Mutating a minibinder against an RTX toxin-activating lysine-acyltransferase

The surface that the binder covered ran from a loop near the target's N terminus, across a helical patch rich in methionine and leucine, to neighboring strands, with basic residues around the rim. The target was an RTX toxin-activating lysine-acyltransferase from Azospirillaceae, and the 86-residue minibinder met it mainly through its second helix. All structures and binding effects here were computed, and only experiments could confirm them.

Target sequence: MPGRPQLTLAGALGEVVWLMMQSPGHRHLFLADLEWLVMPAMMLGQFRTFRSGDQIAGLALWAIVSEEVEKRLTAGVIRLAPAEWKSGDRLWLVELVAPFGGVDAMIEDLKTTVFHDKTFKIRLTGADGRSVVTDVAGAGTGD

Starting binder: SSYSLFFNGKTVDENNLKEIAKFTKKVNKNLDKYDIDDVERVFLAIEAYFLMMSKDKKLSEKERKEYKKYQEKHEKIFEEFNKKVQ

Predicted structure:
Amino acid sequence: MPGRPQLTLAGALGEVVWLMMQSPGHRHLFLADLEWLVMPAMMLGQFRTFRSGDQIAGLALWAIVSEEVEKRLTAGVIRLAPAEWKSGDRLWLVELVAPFGGVDAMIEDLKTTVFHDKTFKIRLTGADGRSVVTDVAGAGTGD
Amino acid sequence: SSYSLFFNGKTVDENNLKEIAKFTKKVNKNLDKYDIDDVERVFLAIEAYFLMMSKDKKLSEKERKEYKKYQEKHEKIFEEFNKKVQ
């Protein structure tokens, strides 16, 4: 038996596309949108996949941005140029794709792992359709 | 940052391309610090970027050749990664 199977480019793209197809908020993206929404974060290592067994179940993408870019994100402008994904020191969880639920568990995982010693911003949409930008502290930042 | 030109498409900056190669070589020498599945996805994203840019007809032939050169360098770095994690 081979030890660790290699992931192909088609496999990596396919799992992201498949996951986004399951998400009502993402299934209508154009293929070209992956160039600004997914690829920059992945090239920078600013992502985390969540899995149920071998199956991708969630995807988190974050940016570390300048104050200028942060103002645009706060205003609801979601498109970042590739260079903007790492343009400063303000941490934003830009995308959390969770079509099968588990958002709270995914956020708790991020707070204990990649964001342990950091505070990050996230835009959460409530049941009324209104979104709010919220600060989330990592588990190791104290209160 | 070397990542500032990843999706520029219109401009080749040899220093940014060199920084990507330096980064991926450094990652290969420090694999114990990373989740291997994450590194694999980073390297695949970089491979996809170089492939896209080397074939982008909006770029000059000189620019496409420069991306092809770095695609080939990345291919060797990725092959070393695969040997180490197999």

Each candidate was made from the best design so far, the incumbent, and compared with it.

The first candidate, E14Q with F78M, was predicted to strengthen binding greatly. Neither original residue had made steady contact with the target. Q14, in a loop, now hydrogen-bonded to the backbone of target M43, and M78, in the third helix, lay against target L7. Glutamine can donate a hydrogen bond where glutamate cannot, and flexible methionine adapts well to a leucine. The whole pose also shifted: binder S4 gained a hydrogen bond to target K86 and binder R41 one to the backbone of target G45, while binder F7 left target P40 and P82. The credit could not be divided, and both mutations entered the incumbent.

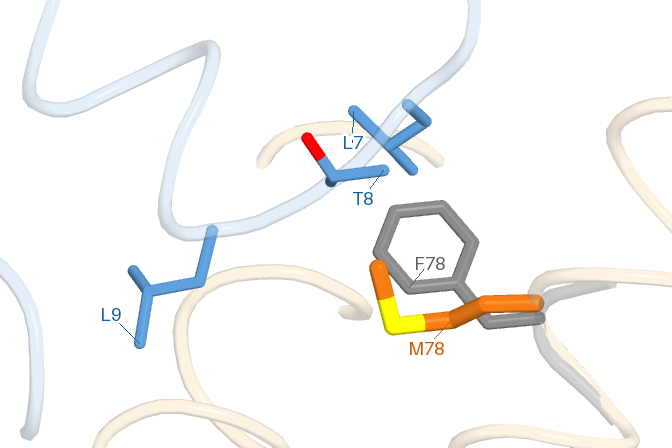
F78M beside target L7, T8 and L9, with the old binder laid onto the new pose; in close-ups the old side chain is gray, the new one orange and target residues blue. Throughout, dashed lines are the polar contacts of just the one model drawn; a bond that most other predictions lack is treated as absent in the text.

S1I, R41K, A45K and A48L together were predicted to be severely damaging, and the binder could no longer be placed reliably. S1 had only grazed target K86, but in the second helix R41 had engaged target G45 and F47, and A48 had rested on target L9 and M43. A45 had sat just off target residues 42 to 45, so a long, charged lysine there was a plausible, unproven culprit.

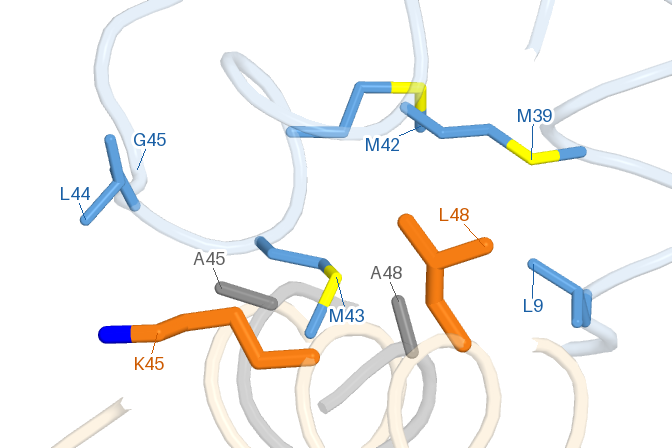
A48L and A45K with target L9, M39, M42, M43, L44 and G45.

For Q14H, D38M, E40F and V85I, the prediction was much weaker binding, with no dependable pose. Q14 had supplied the hydrogen bond to target M43, and E40 had formed a salt bridge with target R4 while touching L7. V85 had also leaned on that arginine, whereas D38 had been marginal. Phenylalanine cannot replace a salt bridge, which may have been part of the cost.

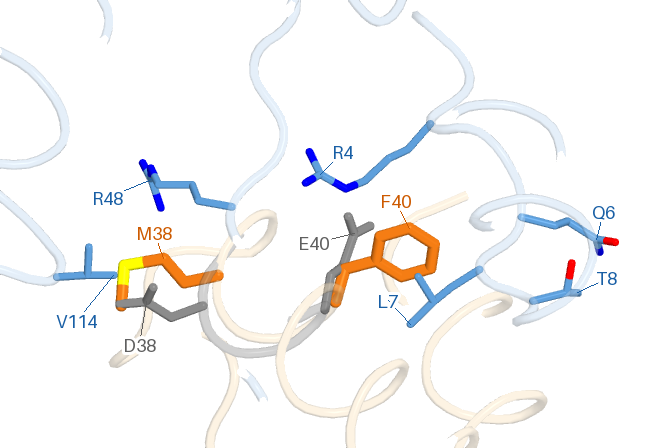
D38M and E40F, laid onto the earlier pose, with target R4, Q6, L7, T8, R48 and V114.

A candidate carrying L5M, E40D, R41H and E47L was predicted to destabilize the complex badly, leaving its arrangement uncertain. Binder L5 had touched target L44, and binder E47 had touched target L9. Aspartate kept the charge of E40 and histidine kept some of the polarity of R41, but both are shorter and may have failed to reach target R4 and G45.

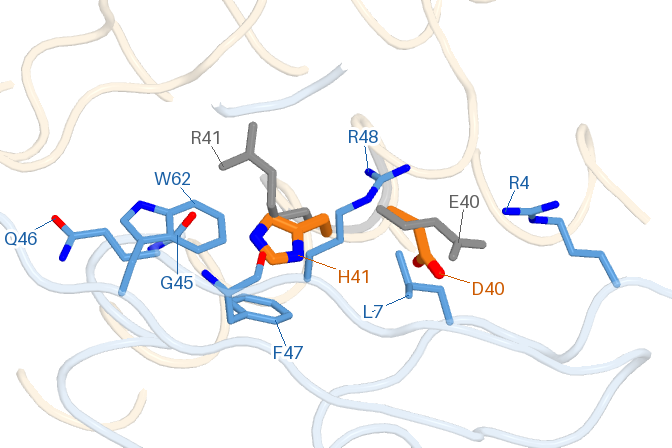
R41H and E40D, laid onto the earlier pose, with target R4, L7, G45, Q46, F47, R48 and W62.

F43M plus N82W was predicted to diminish binding. Binder F43 had brushed target L7, and the methionine made no steady contact. N82, in the third helix, had hydrogen-bonded to the backbone of target L7; tryptophan spread along target residues 4 to 7 but gave up that bond. Binder L44 also lost target L7, A12 and F47, suggesting that wider coverage of the loop came at the expense of central packing. The incumbent stood.

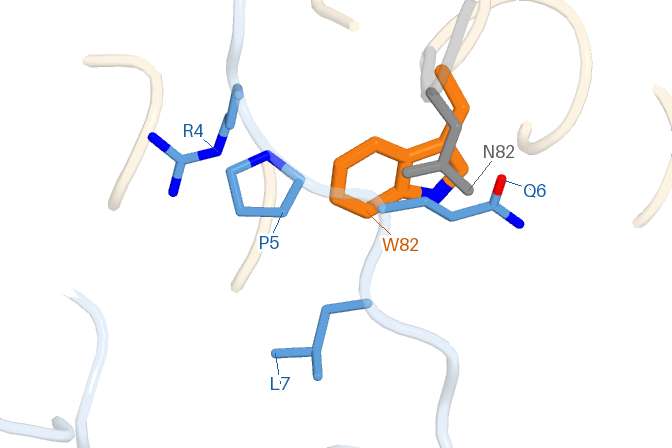
N82W with target R4, P5, Q6 and L7.

The pairing of A48L with F81Y was predicted to be advantageous. Alanine had reached target L9 and M43, and leucine extended the contact to M39 and M42, probably filling the hydrophobic patch more completely, although binder M52 lost target M39. Y81 touched target L7 as the phenylalanine had. The contacts thus pointed to leucine, without isolating it, and its earlier failure probably reflected the accompanying mutations. Both changes were carried forward.

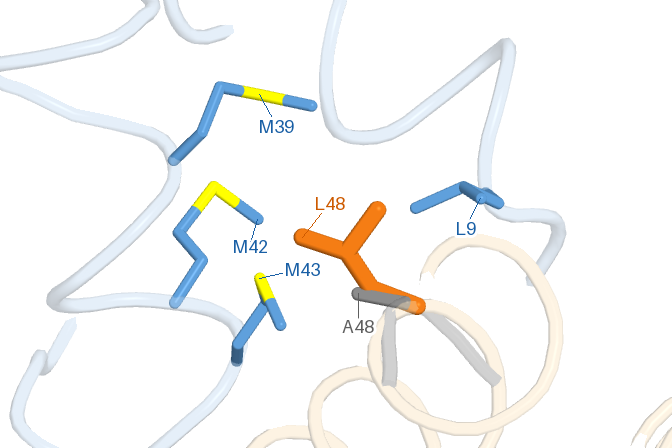
A48L with target L9, M39, M42 and M43.

Combining S4P, A45T, L48W and M53W was predicted to be strongly deleterious. Proline, which has no backbone NH, lost the hydrogen bond that S4 had made from the first strand to target K86. T45 gained a bond to the backbone of target G45, W48 met the same partners as leucine, and position 53 stayed out of contact. Binder Y3, Q14 and Y49 all lost target M43, as though the added bulk had pushed the binder off it.

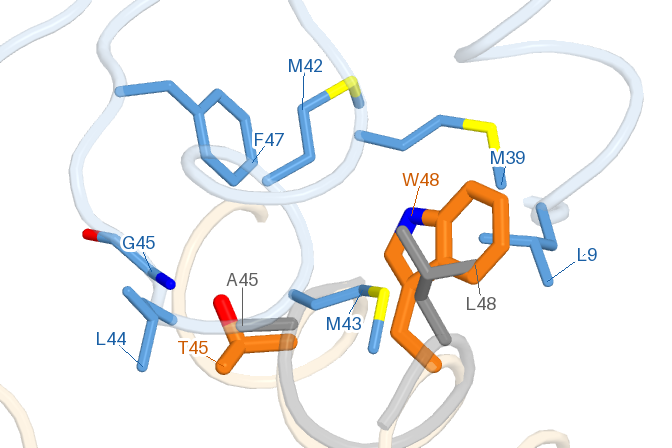
L48W and A45T with target L9, M39, M42, M43, L44, G45 and F47.

E47F with L48K was predicted to weaken binding sharply, and no trustworthy pose emerged. Both original residues had touched target L9, and L48 had also covered the methionines. Burying a lysine's charge among these side chains would be costly, although the neighboring phenylalanine may have contributed too.

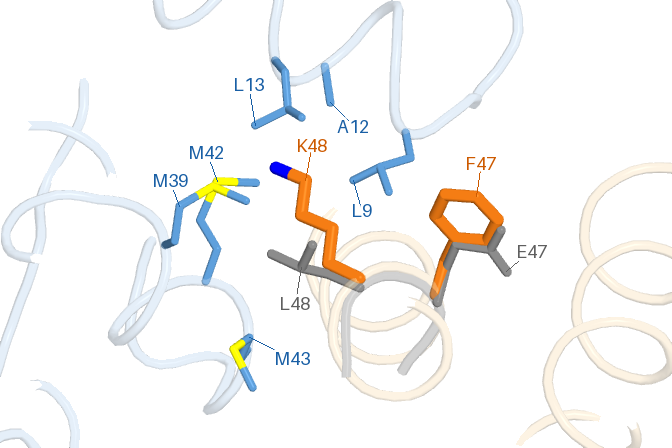
L48K and E47F, laid onto the earlier pose, with target L9, A12, L13, M39, M42 and M43.

L48Y and Q86Y were together predicted to be highly damaging. Y48 kept leucine's partners. At the binder's C terminus, Y86 traded a hydrogen bond to the backbone of target R4 for one to P5, and lay along the target's N-terminal loop. These contacts did not explain the loss, though a rigid ring with a polar hydroxyl may have fitted the methionine patch poorly.

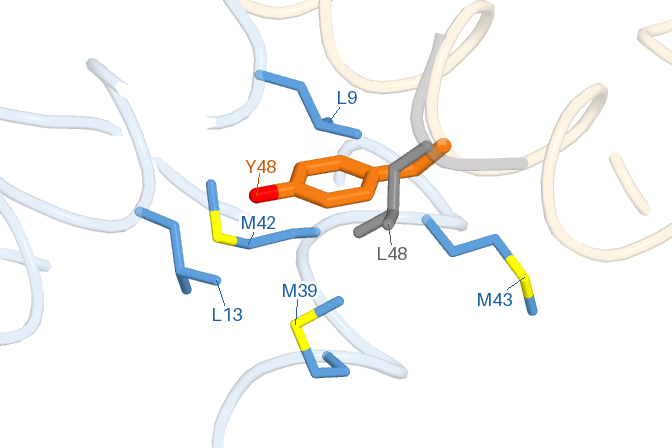
L48Y with target L9, L13, M39, M42 and M43.

The candidate with S4M and Y49I was predicted to destabilize the complex. M4 lost the backbone hydrogen bond to target K86. I49, in the second helix, still touched target M43, but binder Q14 no longer bonded to that residue's backbone. Losing these polar contacts may have accounted for the decline, and neither mutation was kept.

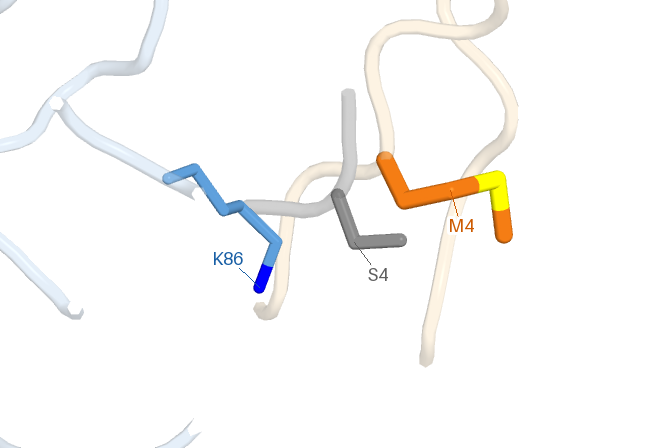
S4M with target K86.

Y49W with Q86V was predicted to be neutral. Tryptophan rested on target M43 as tyrosine had, and V86 exchanged the bond to target R4 for contact with Q6. Binder Y3 lost target M43 and binder S4 lost target K86, so those contacts appeared dispensable here. The incumbent was retained.

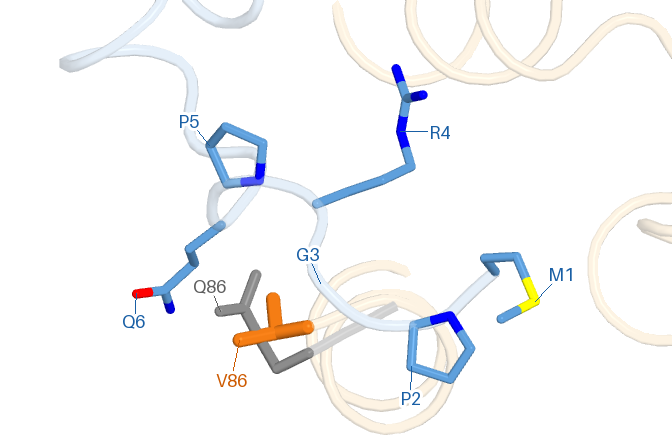
Q86V with target M1, P2, G3, R4, P5 and Q6.

Together, S2P, S4T, F6D and I36L were predicted to boost binding. P2 settled against target A83, where serine had only skimmed target L44 and K86. T4 kept the backbone bond to K86 and added further hydrogen bonding to it, while D6 replaced a phenylalanine that had grazed target K118 and formed a salt bridge with K86. A hydroxyl and a carboxylate are natural partners for lysine. In the second helix, L36 lay more firmly against target R4 than isoleucine had, and binder D37 gained a salt bridge with target R48. All four passed into the incumbent, their separate shares unknown.

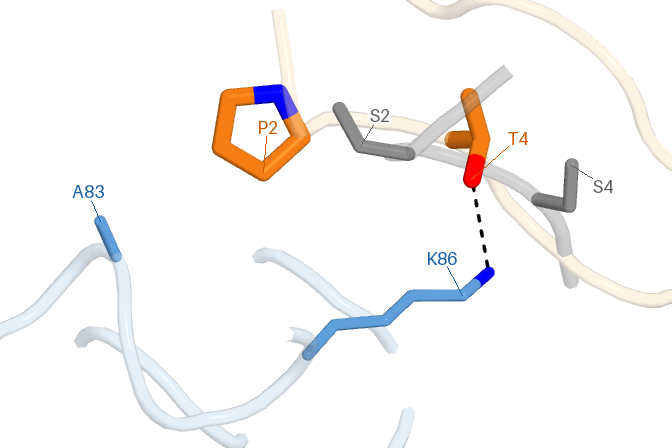
S4T and S2P with target A83 and K86.

A large drop in binding was predicted for T4Y, R41Y, E47M and Y81I. Y4 kept only the backbone bond to target K86. Y41 removed a positive charge near target R48 but abandoned G45, bonding to the backbone of target T49 instead. M47 still touched target L9, whereas I81 scarcely reached target L7. The salt bridges from binder D6 to target K86 and binder D37 to target R48 also disappeared, so the damage was probably distributed.

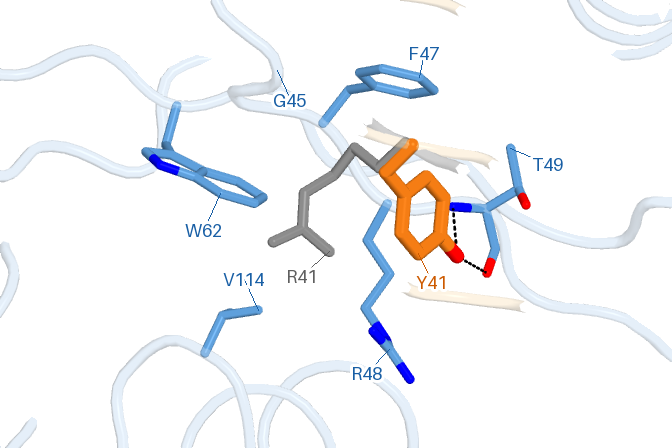
R41Y with target G45, F47, R48, T49, W62 and V114.

V27I and Q86N were predicted to be tolerated, without gain, and were not adopted. Position 27, in the first helix, made no steady target contact with either side chain, and N86, like Q86 in this incumbent, only brushed the target's N-terminal loop. Since valine had also been accepted there, the earlier Y86 looked less suspect than Y48, though its bulk left some doubt.

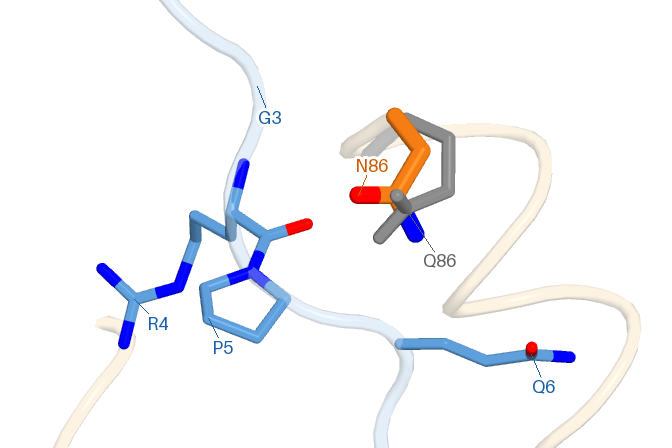
Q86N with target G3, R4, P5 and Q6.

The set Y3V, D6R, D37M and E40Y was predicted to diminish binding drastically. V3 hardly reached target L44, where tyrosine had covered both M43 and L44. R6 gave up target K86 for a salt bridge with D117, close to the like charge of K118. M37 and Y40 touched target P5 but forfeited the original salt bridges to target R4 and, for position 37, R48. Although binder D35 picked up R48, removing three acids probably suited the basic rim poorly.

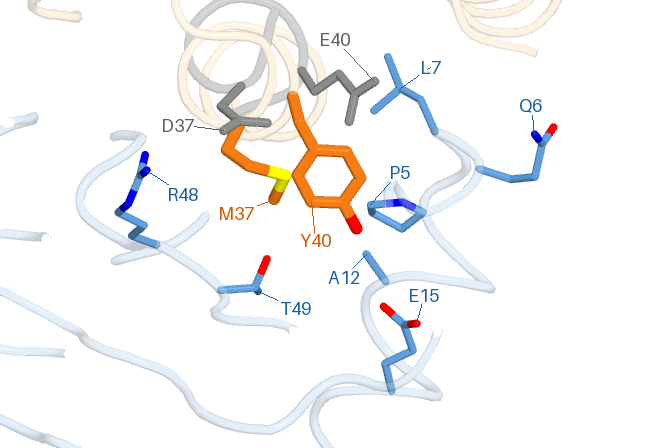
E40Y and D37M with target P5, Q6, L7, A12, E15, R48 and T49.

K57E with Q71F was predicted to leave binding essentially unchanged. Neither position, in a loop and the third helix respectively, contacted the target steadily before or after. Binder D37 lost target R48 and binder M78 lost target T8 at no evident cost, and the incumbent remained.

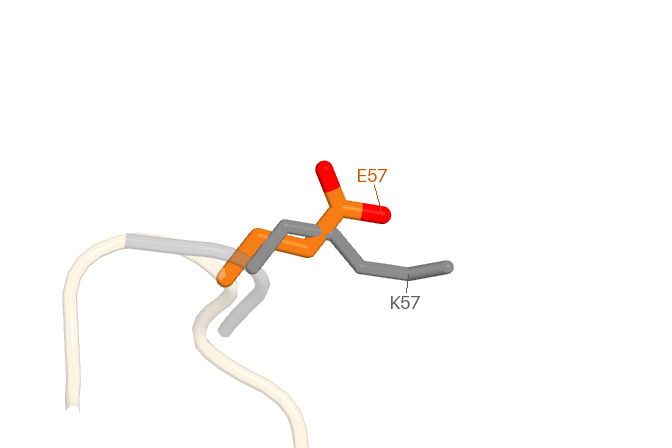
K57E, with no target residue close enough to be drawn.

The best design overall carried S2P, S4T, F6D, E14Q, I36L, A48L, F78M and F81Y. It was predicted to bind far more strongly than the starting binder, through a confidently modelled interface.

Final binder: SPYTLDFNGKTVDQNNLKEIAKFTKKVNKNLDKYDLDDVERVFLAIELYFLMMSKDKKLSEKERKEYKKYQEKHEKIMEEYNKKVQ

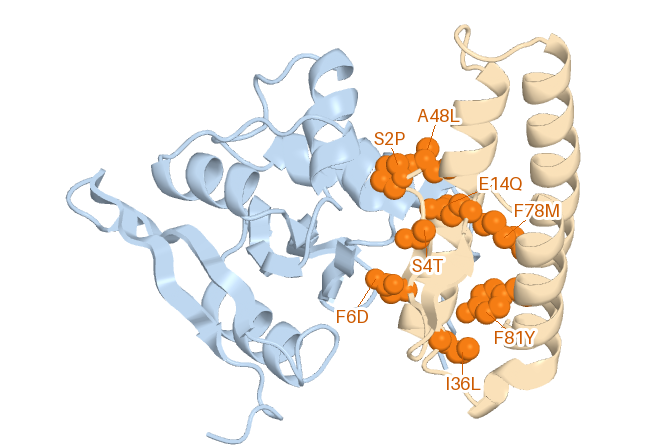
The whole final complex, with the target pale blue, the binder pale orange and the side chains that differ from the start as orange spheres.

The predictions favored a hydrophobic center of moderate bulk. Binder L44 covered target L7, L9, A12 and F47, and binder L48 covered target L9, M39, M42 and M43, with a small A45 and an aromatic residue at 49 alongside. Binder M78 and Y81 enclosed target L7. Around this center, the favored side chains were hydrogen-bond donors for the target's backbone (binder Q14 to M43, R41 to G45 and N82 to L7), acids at binder 37 and 40 for target R4, and binder T4 and D6 for target K86.

The predictions argued against lysine or aromatic rings at binder 48, enlarging 45, replacing R41 or N82, and stripping the acids from the rim, though each warning came from mutations made in combination. Binder positions 27, 57, 71 and 86 appeared to offer little, and touching more of the target did not by itself improve predicted binding.